# Fitting an antibody to an acidic, partly hydrophobic site on a thioredoxin family protein

How does an antibody hold a surface that is both greasy and charged? Our target, a bacterial thioredoxin family protein, presents a helix with exposed methionines beside loops and a strand carrying aspartate and glutamate. Hydrophobic side chains are readily buried, but a carboxylate that gives up its water needs polar partners in return.

Here is the target: MEIKILGGGCSKCERLERLAREAASEVGAEAMFTKVKEMSEIMAYDIASTPALVINEEVKSSGRLPRKEEIAEWIRAARGAATQGL

And here is the starting antibody Fv: VH: EVQLVQSGAEVKKPGASVKVSCKASGYNLRINPAHWVRQAPGQGLEWIGGIYLFFDAAVYRRKFQGRVTMTADTSTSTVYMELSSLRSEDTAVYYCARRRAGTPFSVWGQGTLVTVSS VL: DVQVTQSPSSLSASVGDRVTITCRSSQSVSPSNGRSSISWYLHKPGKAPQLLIYEISKRASGVPDRFSGSGSGTDFTLTISSLQPEDFATYYCMQRHGTTYTFGQGTKVEIK

Predicted structure:
């Protein structure tokens, strides 16, 4: 699965990335992480503010720092959908 | 309860400018972009642009680039759209609308009629 | 710029009829792509537009389940399964591509 962190250089953006990596590790999910820093690329996801979390091109959160448990739930759901698609 | 209340009808001459206001209540303009859409008589809906305060940016439809400016006053929760070099074809009802995360224009103002006549 | 074409431009129907309106976009849209989307609006004279469907197939809050959206690629459909008296209006599809928005030209649904 691909996990994108929209935003760069802000402390919330760095915290979000850390939380997402920890959540993926706790779930045991294999994920590729990408940081998106260009404003035009960030805005293309139709978000109003950073930081934002995107999993497999679906925006999961924006403008807030989700809890690690929320992220873990989103990662589990995305992994479950991928296995069912086999 | 979220509401968008727009300024009253305007009558303008060709070549003038108009500035329409849209006061938002019940949400934070910095994290909820405002957009403008118009409908000329006998025509369909036409998107004009949107203002993204968090990014300090506005996006305009190409045909309005250079004639439209969108601004906001967060202290009064009000957004503005100014259209310059008015022509008769700019006669329309102008709506402000709100983007919400995941959903496009779900809340609309009541509309502002702008009439451009000589 | 994205171009969006609706068909038909107008139609006449009776209460209880099934109505189908199509929308064709010059740019492909995927349900799982957060960079683009299709939505549908209802508009009556003297009133603000009303969101019906977003993200191709999701009903907005308070929208009756007789309204449904479908489609993929460049072709999208709004279906009204059983037309009600309050459904006589003009319907618009709208495509978002990034931060820009394009409305179709509209489809007027009139009473037969």
């Amino acid at each position: 699965m691909e996990i994108k962190i929209l935003g760069g250089g802000c402390s919330k953006c760095e915290r979000l990335e850390r939380l997402a990596r920890e959540a993926a590790s706790e779930v045991g999910a294999e994920a590729m992480f990408t940081k998106v820093k260009e404003m035009s690329e960030i805005m293309a996801y139709d978000i109003a503010s950073t930081p934002a979390l995107v999993i497999n091109e679906e925006v999961k959160s924006s403008g807030r720092l989700p809890r690690k448990e929320e992220i873990a739930e989103w990662i589990r759901a995305a992994r479950g959908a991928a296995t069912q698609g086999l | 309860e979220v509401q968008l209340v727009q300024s009253g009808a305007e009558v303008k001459k060709p070549g003038a400018s108009v500035k329409v206001s849209c006061k938002a209540s019940g949400y934070n303009l910095r994290i909820n972009p405002a957009h403008w859409v118009r409908q000329a008589p006998g025509q369909g809906l036409e998107w004009i642009g949107g203002i993204y305060l968090f990014f300090d940016a506005a996006v305009y439809r190409r045909k309005f680039q250079g004639r439209v400016t969108m601004t906001a006053d967060t202290s009064t929760s009000t957004v503005y759209m100014e259209l310059s070099s008015l022509r008769s074809e700019d006669t329309a009802v102008y709506y402000c609308a709100r983007r919400r995360a995941g959903t496009p224009f779900s809340v609309w103002g009541q509309g502002t009629l702008v009439t451009v006549s000589s | 710029d994205v171009q969006v074409t609706q068909s038909p431009s107008s139609l006449s129907a009776s209460v209880g009829d099934r109505v189908t309106i199509t929308c064709r976009s010059s740019q492909s849209v995927s349900p799982s792509n957060g960079r683009s989307s299709i939505s549908w609006y209802l508009h009556k004279p003297g009133k603000a537009p009303q969101l019906l469907i977003y993200e191709i197939s999701k009903r907005a809050s308070g929208v009756p389940d007789r309204f449904s959206g479908s489609g993929s690629g460049t072709d999208f459909t709004l279906t009204i399964s059983s037309l009600q008296p309050e459904d006589f209006a003009t319907y618009y599809c709208m495509q978002r591509h990034g931060t820009t928005y394009t409305f179709g030209q509209g489809t007027k649904v009139e009473i037969k």

HC and LC mark the antibody's heavy and light chain residues, and residues without a chain label belong to the target. Numbering runs sequentially along each chain, without an antibody scheme. All the structures and outcomes we discuss are computed predictions for the interface, not measurements.

At the start, HC Phe55 lies against Met39, Ile42, Met43 and the following loop, where HC Phe54 covers Ser49 and Thr50. Asp46 forms salt bridges with HC Arg99 and LC Arg96 and a hydrogen bond with LC Tyr101, while CDR-L1 reaches Glu57.

## Trial 1: LC positions 32 and 34

We begin in CDR-L1 with LC Ser32 to Arg and LC Gly34 to Asp. Predicted binding is stronger than for the starting design.

The serine only grazes Asn56 and Glu57, whereas the arginine rests against Glu58 and hydrogen-bonds to the Leu86 backbone. The aspartate keeps glycine's backbone hydrogen bond with Glu57, adds contact with Glu58 and Val59, and bonds to the Val59 backbone. Nearby, LC Arg35 switches its salt bridge from Glu57 to Glu41. This trial alone cannot separate the two swaps, and both go forward.

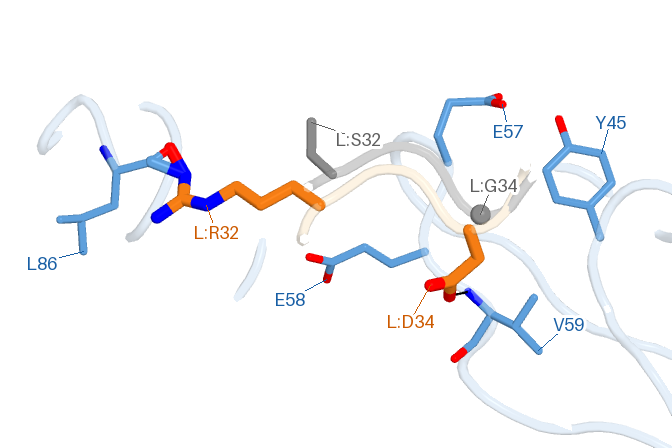
LC Ser32 to Arg and LC Gly34 to Asp, with old side chains in gray, new ones in orange, and target Tyr45, Glu57, Glu58, Val59 and Leu86 in blue. Throughout, dashed lines are the polar contacts of just the one model drawn; the description keeps to bonds found in a majority of the models.

## Trial 2: LC positions 96 and 99

In CDR-L3, LC Arg96 to Trp with LC Thr99 to Asn scores far below the best design so far.

The arginine lies against Asp46 and hydrogen-bonds to the Ala44 backbone, and the threonine touches Met43. The variant cannot be placed reliably, so its contacts are unknown. Losing a positive charge beside Asp46 is a plausible cost, though either swap could contribute.

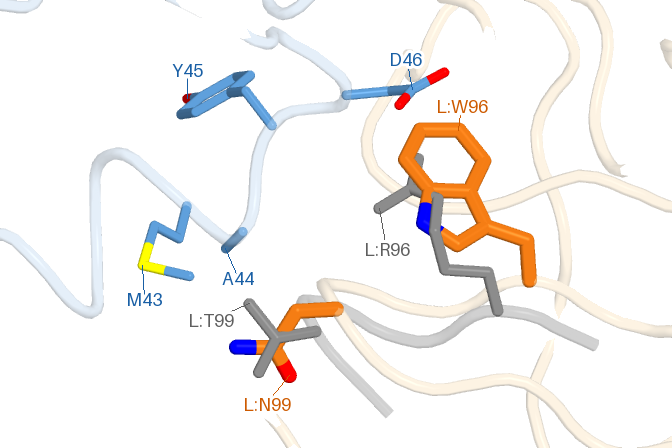
LC Arg96 to Trp and LC Thr99 to Asn, with target Met43, Ala44, Tyr45 and Asp46.

## Trial 3: LC position 96

Now take LC Arg96 to Lys by itself. It is predicted to be severely damaging.

Lysine keeps the charge, the bond to the Ala44 backbone and the contact with Asp46, so the contacts do not explain the drop. Perhaps arginine's flat guanidinium, with its several hydrogen-bond donors, fits here in a way that an ammonium group cannot.

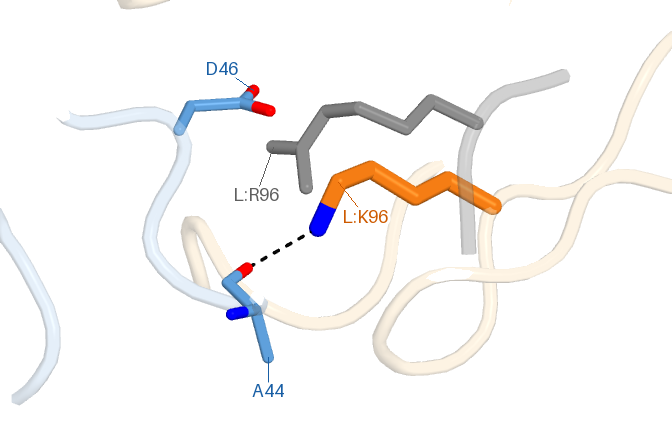
LC Arg96 to Lys beside target Ala44 and Asp46.

## Trial 4: HC position 55

Moving to CDR-H2, HC Phe55 to Tyr is expected to reduce affinity.

Both rings meet Met39, Ile42 and Met43. Tyrosine gains contact with Ala48 and a hydrogen bond to the Ile47 backbone, but gives up close packing with Ile47, Ser49 and Thr50. The new bond apparently fails to repay the cost of fitting a hydroxyl into this largely hydrophobic spot.

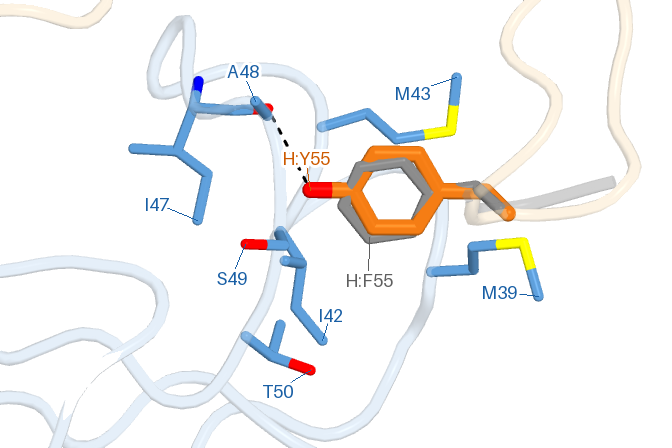
HC Phe55 to Tyr among target Met39, Ile42, Met43 and Ile47 through Thr50.

## Trial 5: LC position 98

With LC Gly98 to Pro in CDR-L3, predicted binding is much weaker.

Glycine only brushes Ala44, and the variant has no trustworthy bound arrangement. Why should such a light contact matter? Glycine allows backbone angles that proline forbids, so the swap may distort the loop that carries LC Arg96.

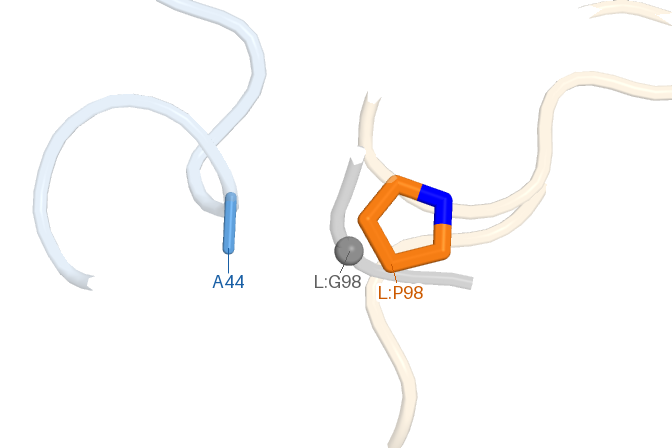
LC Gly98 to Pro near target Ala44.

## Trial 6: HC position 54

Back in CDR-H2, HC Phe54 to Leu is far inferior by the score.

The ring covers Ser49 and Thr50, while leucine hardly reaches Ala48 and Ser49. Its neighbour HC Phe55 also loses contact with Ile47 and Thr50. Hydrophobicity alone seems insufficient: a broad, flat ring may both cover the target loop and support the ring next door.

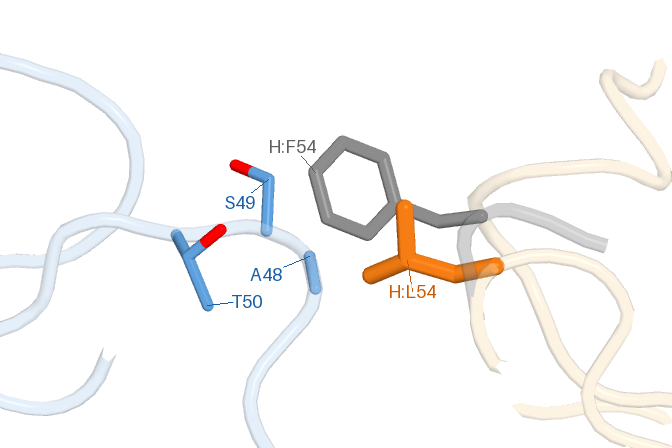
HC Phe54 to Leu beside target Ala48, Ser49 and Thr50.

## Trial 7: HC position 101 and LC position 33

Next we pair HC Ala101 to Gly, in CDR-H3, with LC Asn33 to Ser, in CDR-L1. The pair scores below the best design so far.

Alanine's faint contact with Asp46 disappears, and serine only skims Glu57 where asparagine sits against it. Both swaps shorten a side chain, and either loss of contact could account for the decline.

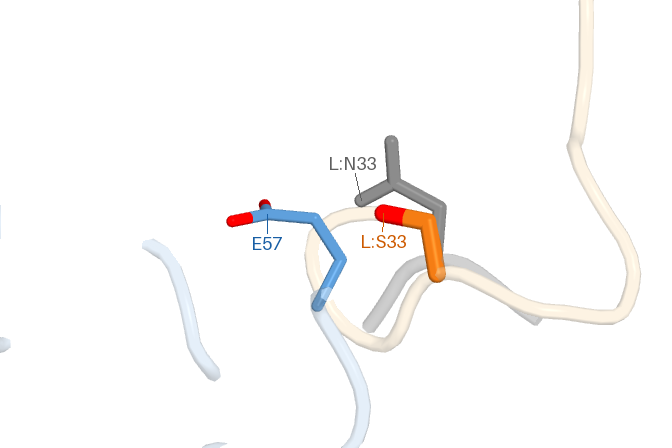
LC Asn33 to Ser next to target Glu57.

## Trial 8: LC positions 32 and 34

Combining LC Arg32 to Tyr with LC Asp34 to Tyr is predicted to be damaging.

LC Tyr32 lacks arginine's bond to Leu86 and makes only glancing contacts. LC Tyr34 still lies against Glu58 and Val59, but the hydrogen bonds to the Glu57 and Val59 backbones are gone. This suggests that aromatic bulk is a poor substitute for hydrogen bonding along this strand.

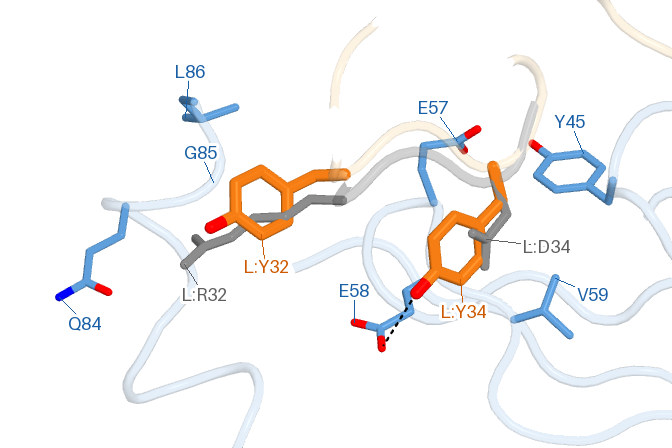
LC Arg32 to Tyr and LC Asp34 to Tyr, with target residues including Glu57, Glu58, Val59 and Leu86.

## Trial 9: LC positions 35 and 98

Here the swaps are LC Arg35 to Phe and LC Gly98 to Tyr, and they are expected to reduce affinity sharply.

The arginine, in CDR-L1, forms a salt bridge with Glu41 and leans on Tyr45, while the glycine sits just within reach of Ala44. The variant's placement is too uncertain to read. Lost charge pairing and crowding in CDR-L3 are both possible causes.

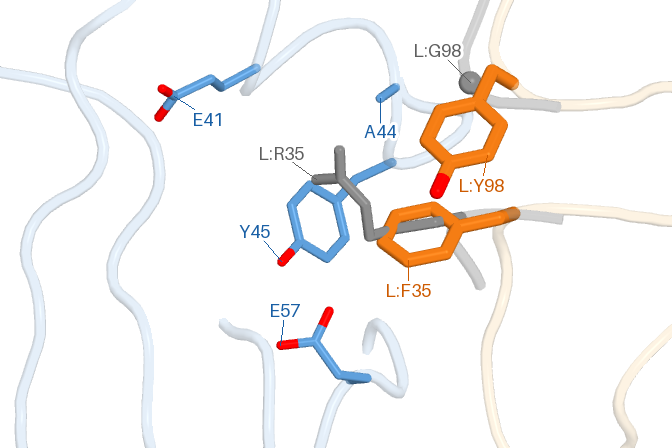
LC Arg35 to Phe and LC Gly98 to Tyr, with target Glu41, Ala44, Tyr45 and Glu57.

## Trial 10: LC positions 35 and 96

What about LC Arg35 to Asp with LC Arg96 to Tyr? Predicted binding is far weaker.

These swaps remove the arginines facing Glu41 and Asp46, and one puts a negative charge near the target's carboxylates. No dependable complex emerges, so an electrostatic mismatch remains an inference.

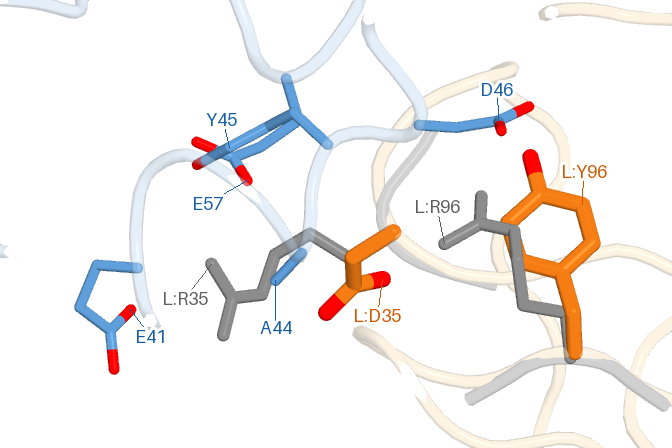
LC Arg35 to Asp and LC Arg96 to Tyr, laid onto the earlier design's pose, with target Glu41, Ala44, Tyr45, Asp46 and Glu57.

## Trial 11: HC position 101 and LC position 96

HC Ala101 to Ile together with LC Arg96 to Asn scores far below the best design so far.

Both original residues sit by Asp46, and the prediction cannot settle where the variant binds. Asparagine lacks arginine's reach and charge, and isoleucine may crowd the site. Since even lysine scores poorly at LC position 96, losing that arginine is a likely contributor.

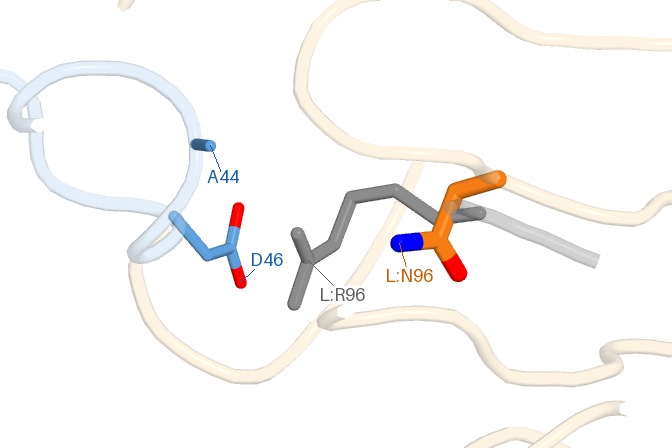
LC Arg96 to Asn beside target Ala44 and Asp46.

## Trial 12: LC position 32

LC Arg32 to Ser restores the starting residue. It is predicted to be tolerated, scoring about the same as the best design so far.

The bond to Leu86 goes, leaving light contact with Asn56, Glu57 and Glu58. Notice that this variant differs from the start only by LC Asp34, so that swap appears to carry the gain in trial 1. The best design so far is unchanged and keeps LC Arg32.

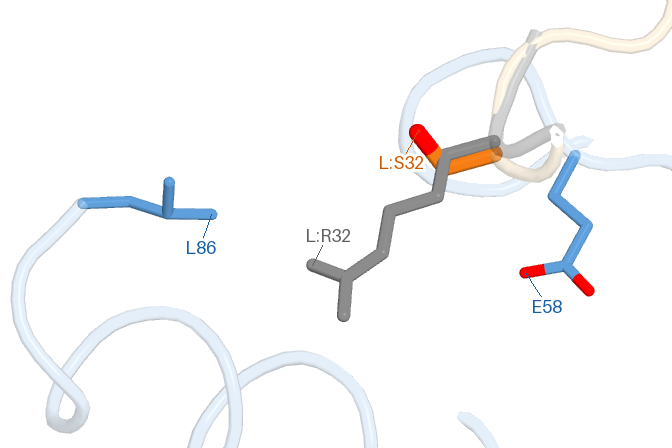
LC Arg32 to Ser, with target Glu58 and Leu86.

## Trial 13: HC position 52 and LC position 99

The pairing of HC Tyr52 to Met with LC Thr99 to Met is greatly inferior by the score.

The tyrosine in CDR-H2 and the threonine in CDR-L3 both touch Met43. We have no reliable model of the new contacts, but flexible methionines may cradle Met43 less well than a ring and a short, branched side chain do.

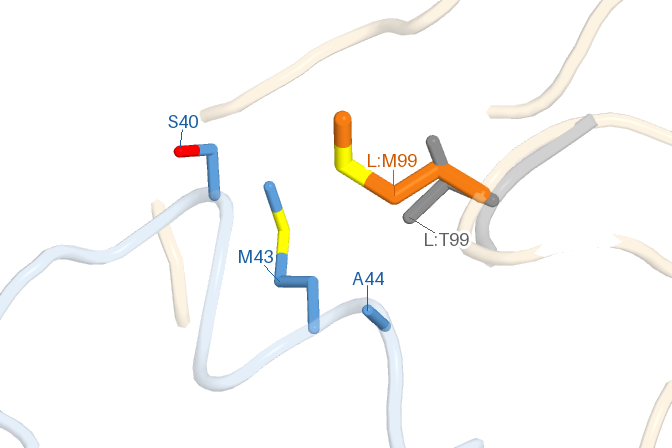
LC Thr99 to Met near target Ser40, Met43 and Ala44.

## Trial 14: HC position 31

In CDR-H1, HC Ile31 to Asp is expected to enhance affinity.

Isoleucine grazes Ala48, aspartate grazes Ala48 and Ser49, and HC Ala57 loses its contact with Met43. None of this explains the gain. A polar side chain may simply suit the rim of the interface better. We carry HC Asp31 forward.

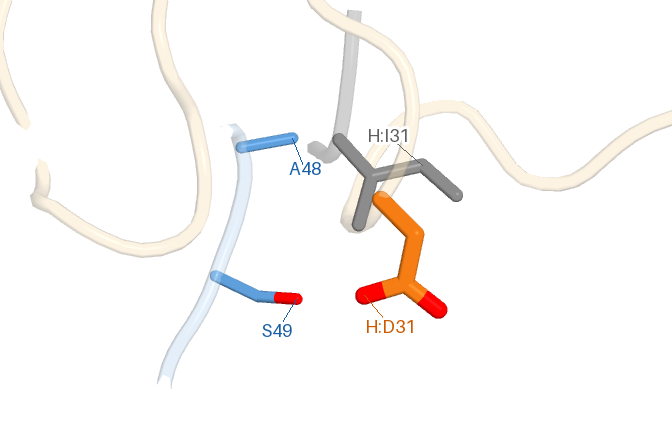
HC Ile31 to Asp near target Ala48 and Ser49.

## Trial 15: HC position 54 and LC position 32

On this new background, HC Phe54 to Leu with LC Arg32 to Asn is predicted to be highly damaging.

Leucine keeps Ser49 but loses Thr50, and asparagine touches Glu58 in place of Leu86. CDR-H3 gains contacts, yet HC Tyr52 loses a hydrogen bond to Asp46, and HC Pro33 and HC Phe55 both lose Ala48. Trial 6 makes leucine the likelier cause.

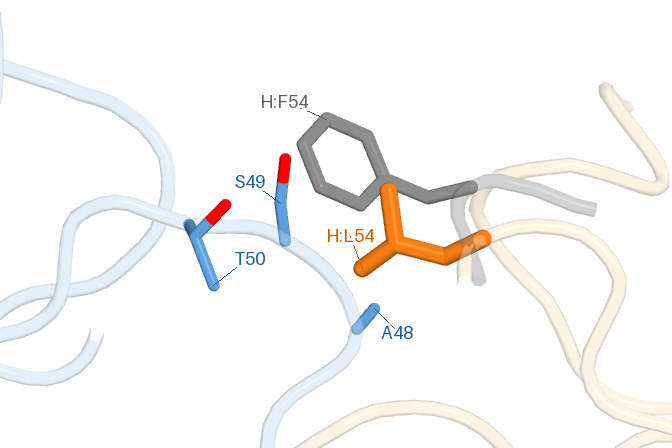
HC Phe54 to Leu, with target Ala48, Ser49 and Thr50.

## Trial 16: HC position 54 and LC position 96

When HC Phe54 to Leu joins LC Arg96 to Lys, predicted binding is much weaker.

The variant replaces both the ring over Ser49 and Thr50 and an arginine that now forms a salt bridge with Asp46, and its position on the target is uncertain. Each swap scores poorly alone, and we see no sign that they compensate for each other.

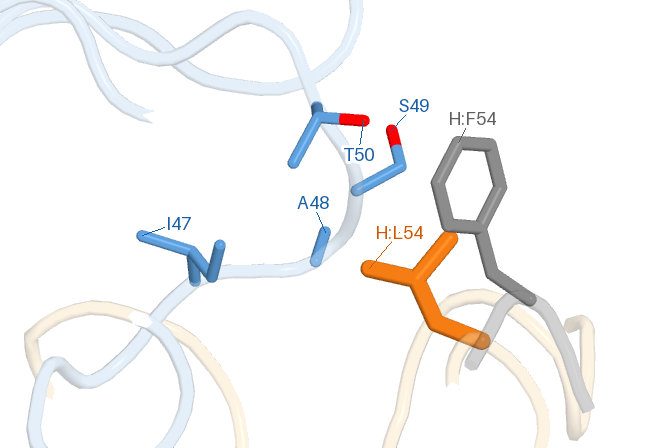
HC Phe54 to Leu alongside target Ile47, Ala48, Ser49 and Thr50.

## Trial 17: HC position 102 and LC position 32

HC Gly102 to Lys, in CDR-H3, comes with LC Arg32 to Asn. Together they score above the best design so far.

Glycine has no lasting contact with the target, whereas lysine reaches Val59 and hydrogen-bonds to its backbone. Asparagine gives up Leu86 and only skims Asn56, Glu57 and Glu58. The lysine, whose charge should also suit this acidic region, is a plausible source of the gain, but no trial isolates it. Both swaps are kept.

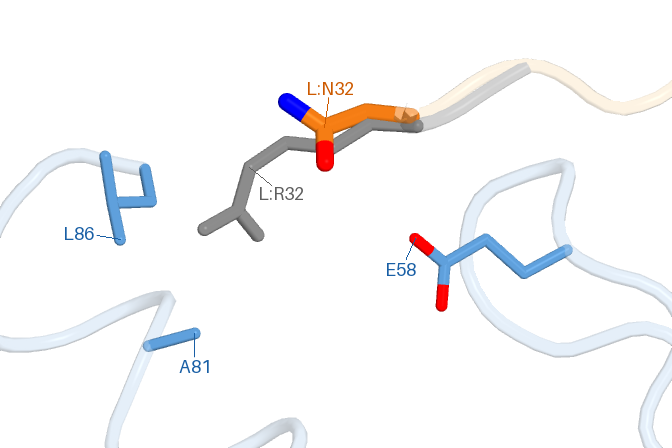
LC Arg32 to Asn, with target Glu58, Ala81 and Leu86.

## What this target wants

The design from trial 17 is the best overall. It carries HC Ile31 to Asp, HC Gly102 to Lys, LC Ser32 to Asn and LC Gly34 to Asp, scores far above the start, and has a confidently predicted interface.

Here is its sequence: VH: EVQLVQSGAEVKKPGASVKVSCKASGYNLRDNPAHWVRQAPGQGLEWIGGIYLFFDAAVYRRKFQGRVTMTADTSTSTVYMELSSLRSEDTAVYYCARRRAKTPFSVWGQGTLVTVSS VL: DVQVTQSPSSLSASVGDRVTITCRSSQSVSPNNDRSSISWYLHKPGKAPQLLIYEISKRASGVPDRFSGSGSGTDFTLTISSLQPEDFATYYCMQRHGTTYTFGQGTKVEIK

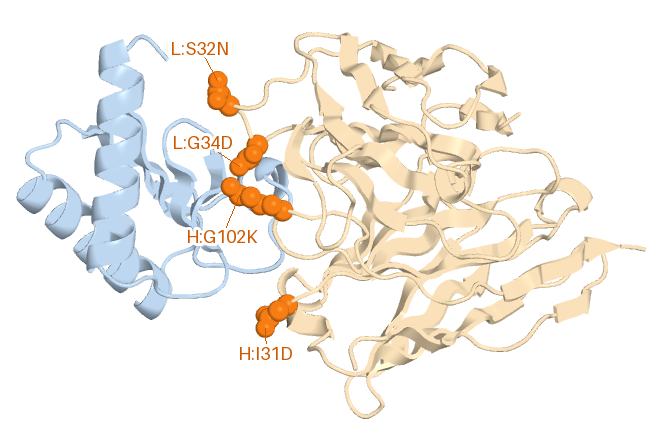
The whole final complex, with the target in pale blue, the binder in pale orange, and side chains that differ from the start as orange spheres.

For the hydrophobic helix and the loop after it, the predictions favor phenylalanine at HC positions 54 and 55, with HC Tyr52 and LC Thr99 against Met43. Around Asp46, the favored design offers salt bridges from LC Arg96 and HC Arg99 and hydrogen bonds from HC Tyr52 and LC Tyr101, although only LC Arg96 among these is tested alone.

Along Glu57 to Val59, the predictions favor hydrogen bonds to the target's backbone, from LC Asp34 and probably HC Lys102, with LC Arg35 pairing with a nearby glutamate. So even an acidic surface can accommodate a well-placed aspartate. At the rim, HC position 31 scores better with aspartate than isoleucine, and LC position 32 does not appear to need arginine.

The predictions argue against replacing LC Arg96, even with lysine, and against leucine at HC position 54, tyrosine at HC position 55 or proline at LC position 98. They favor preserving the aromatic and arginine core while adding polar groups around its edge.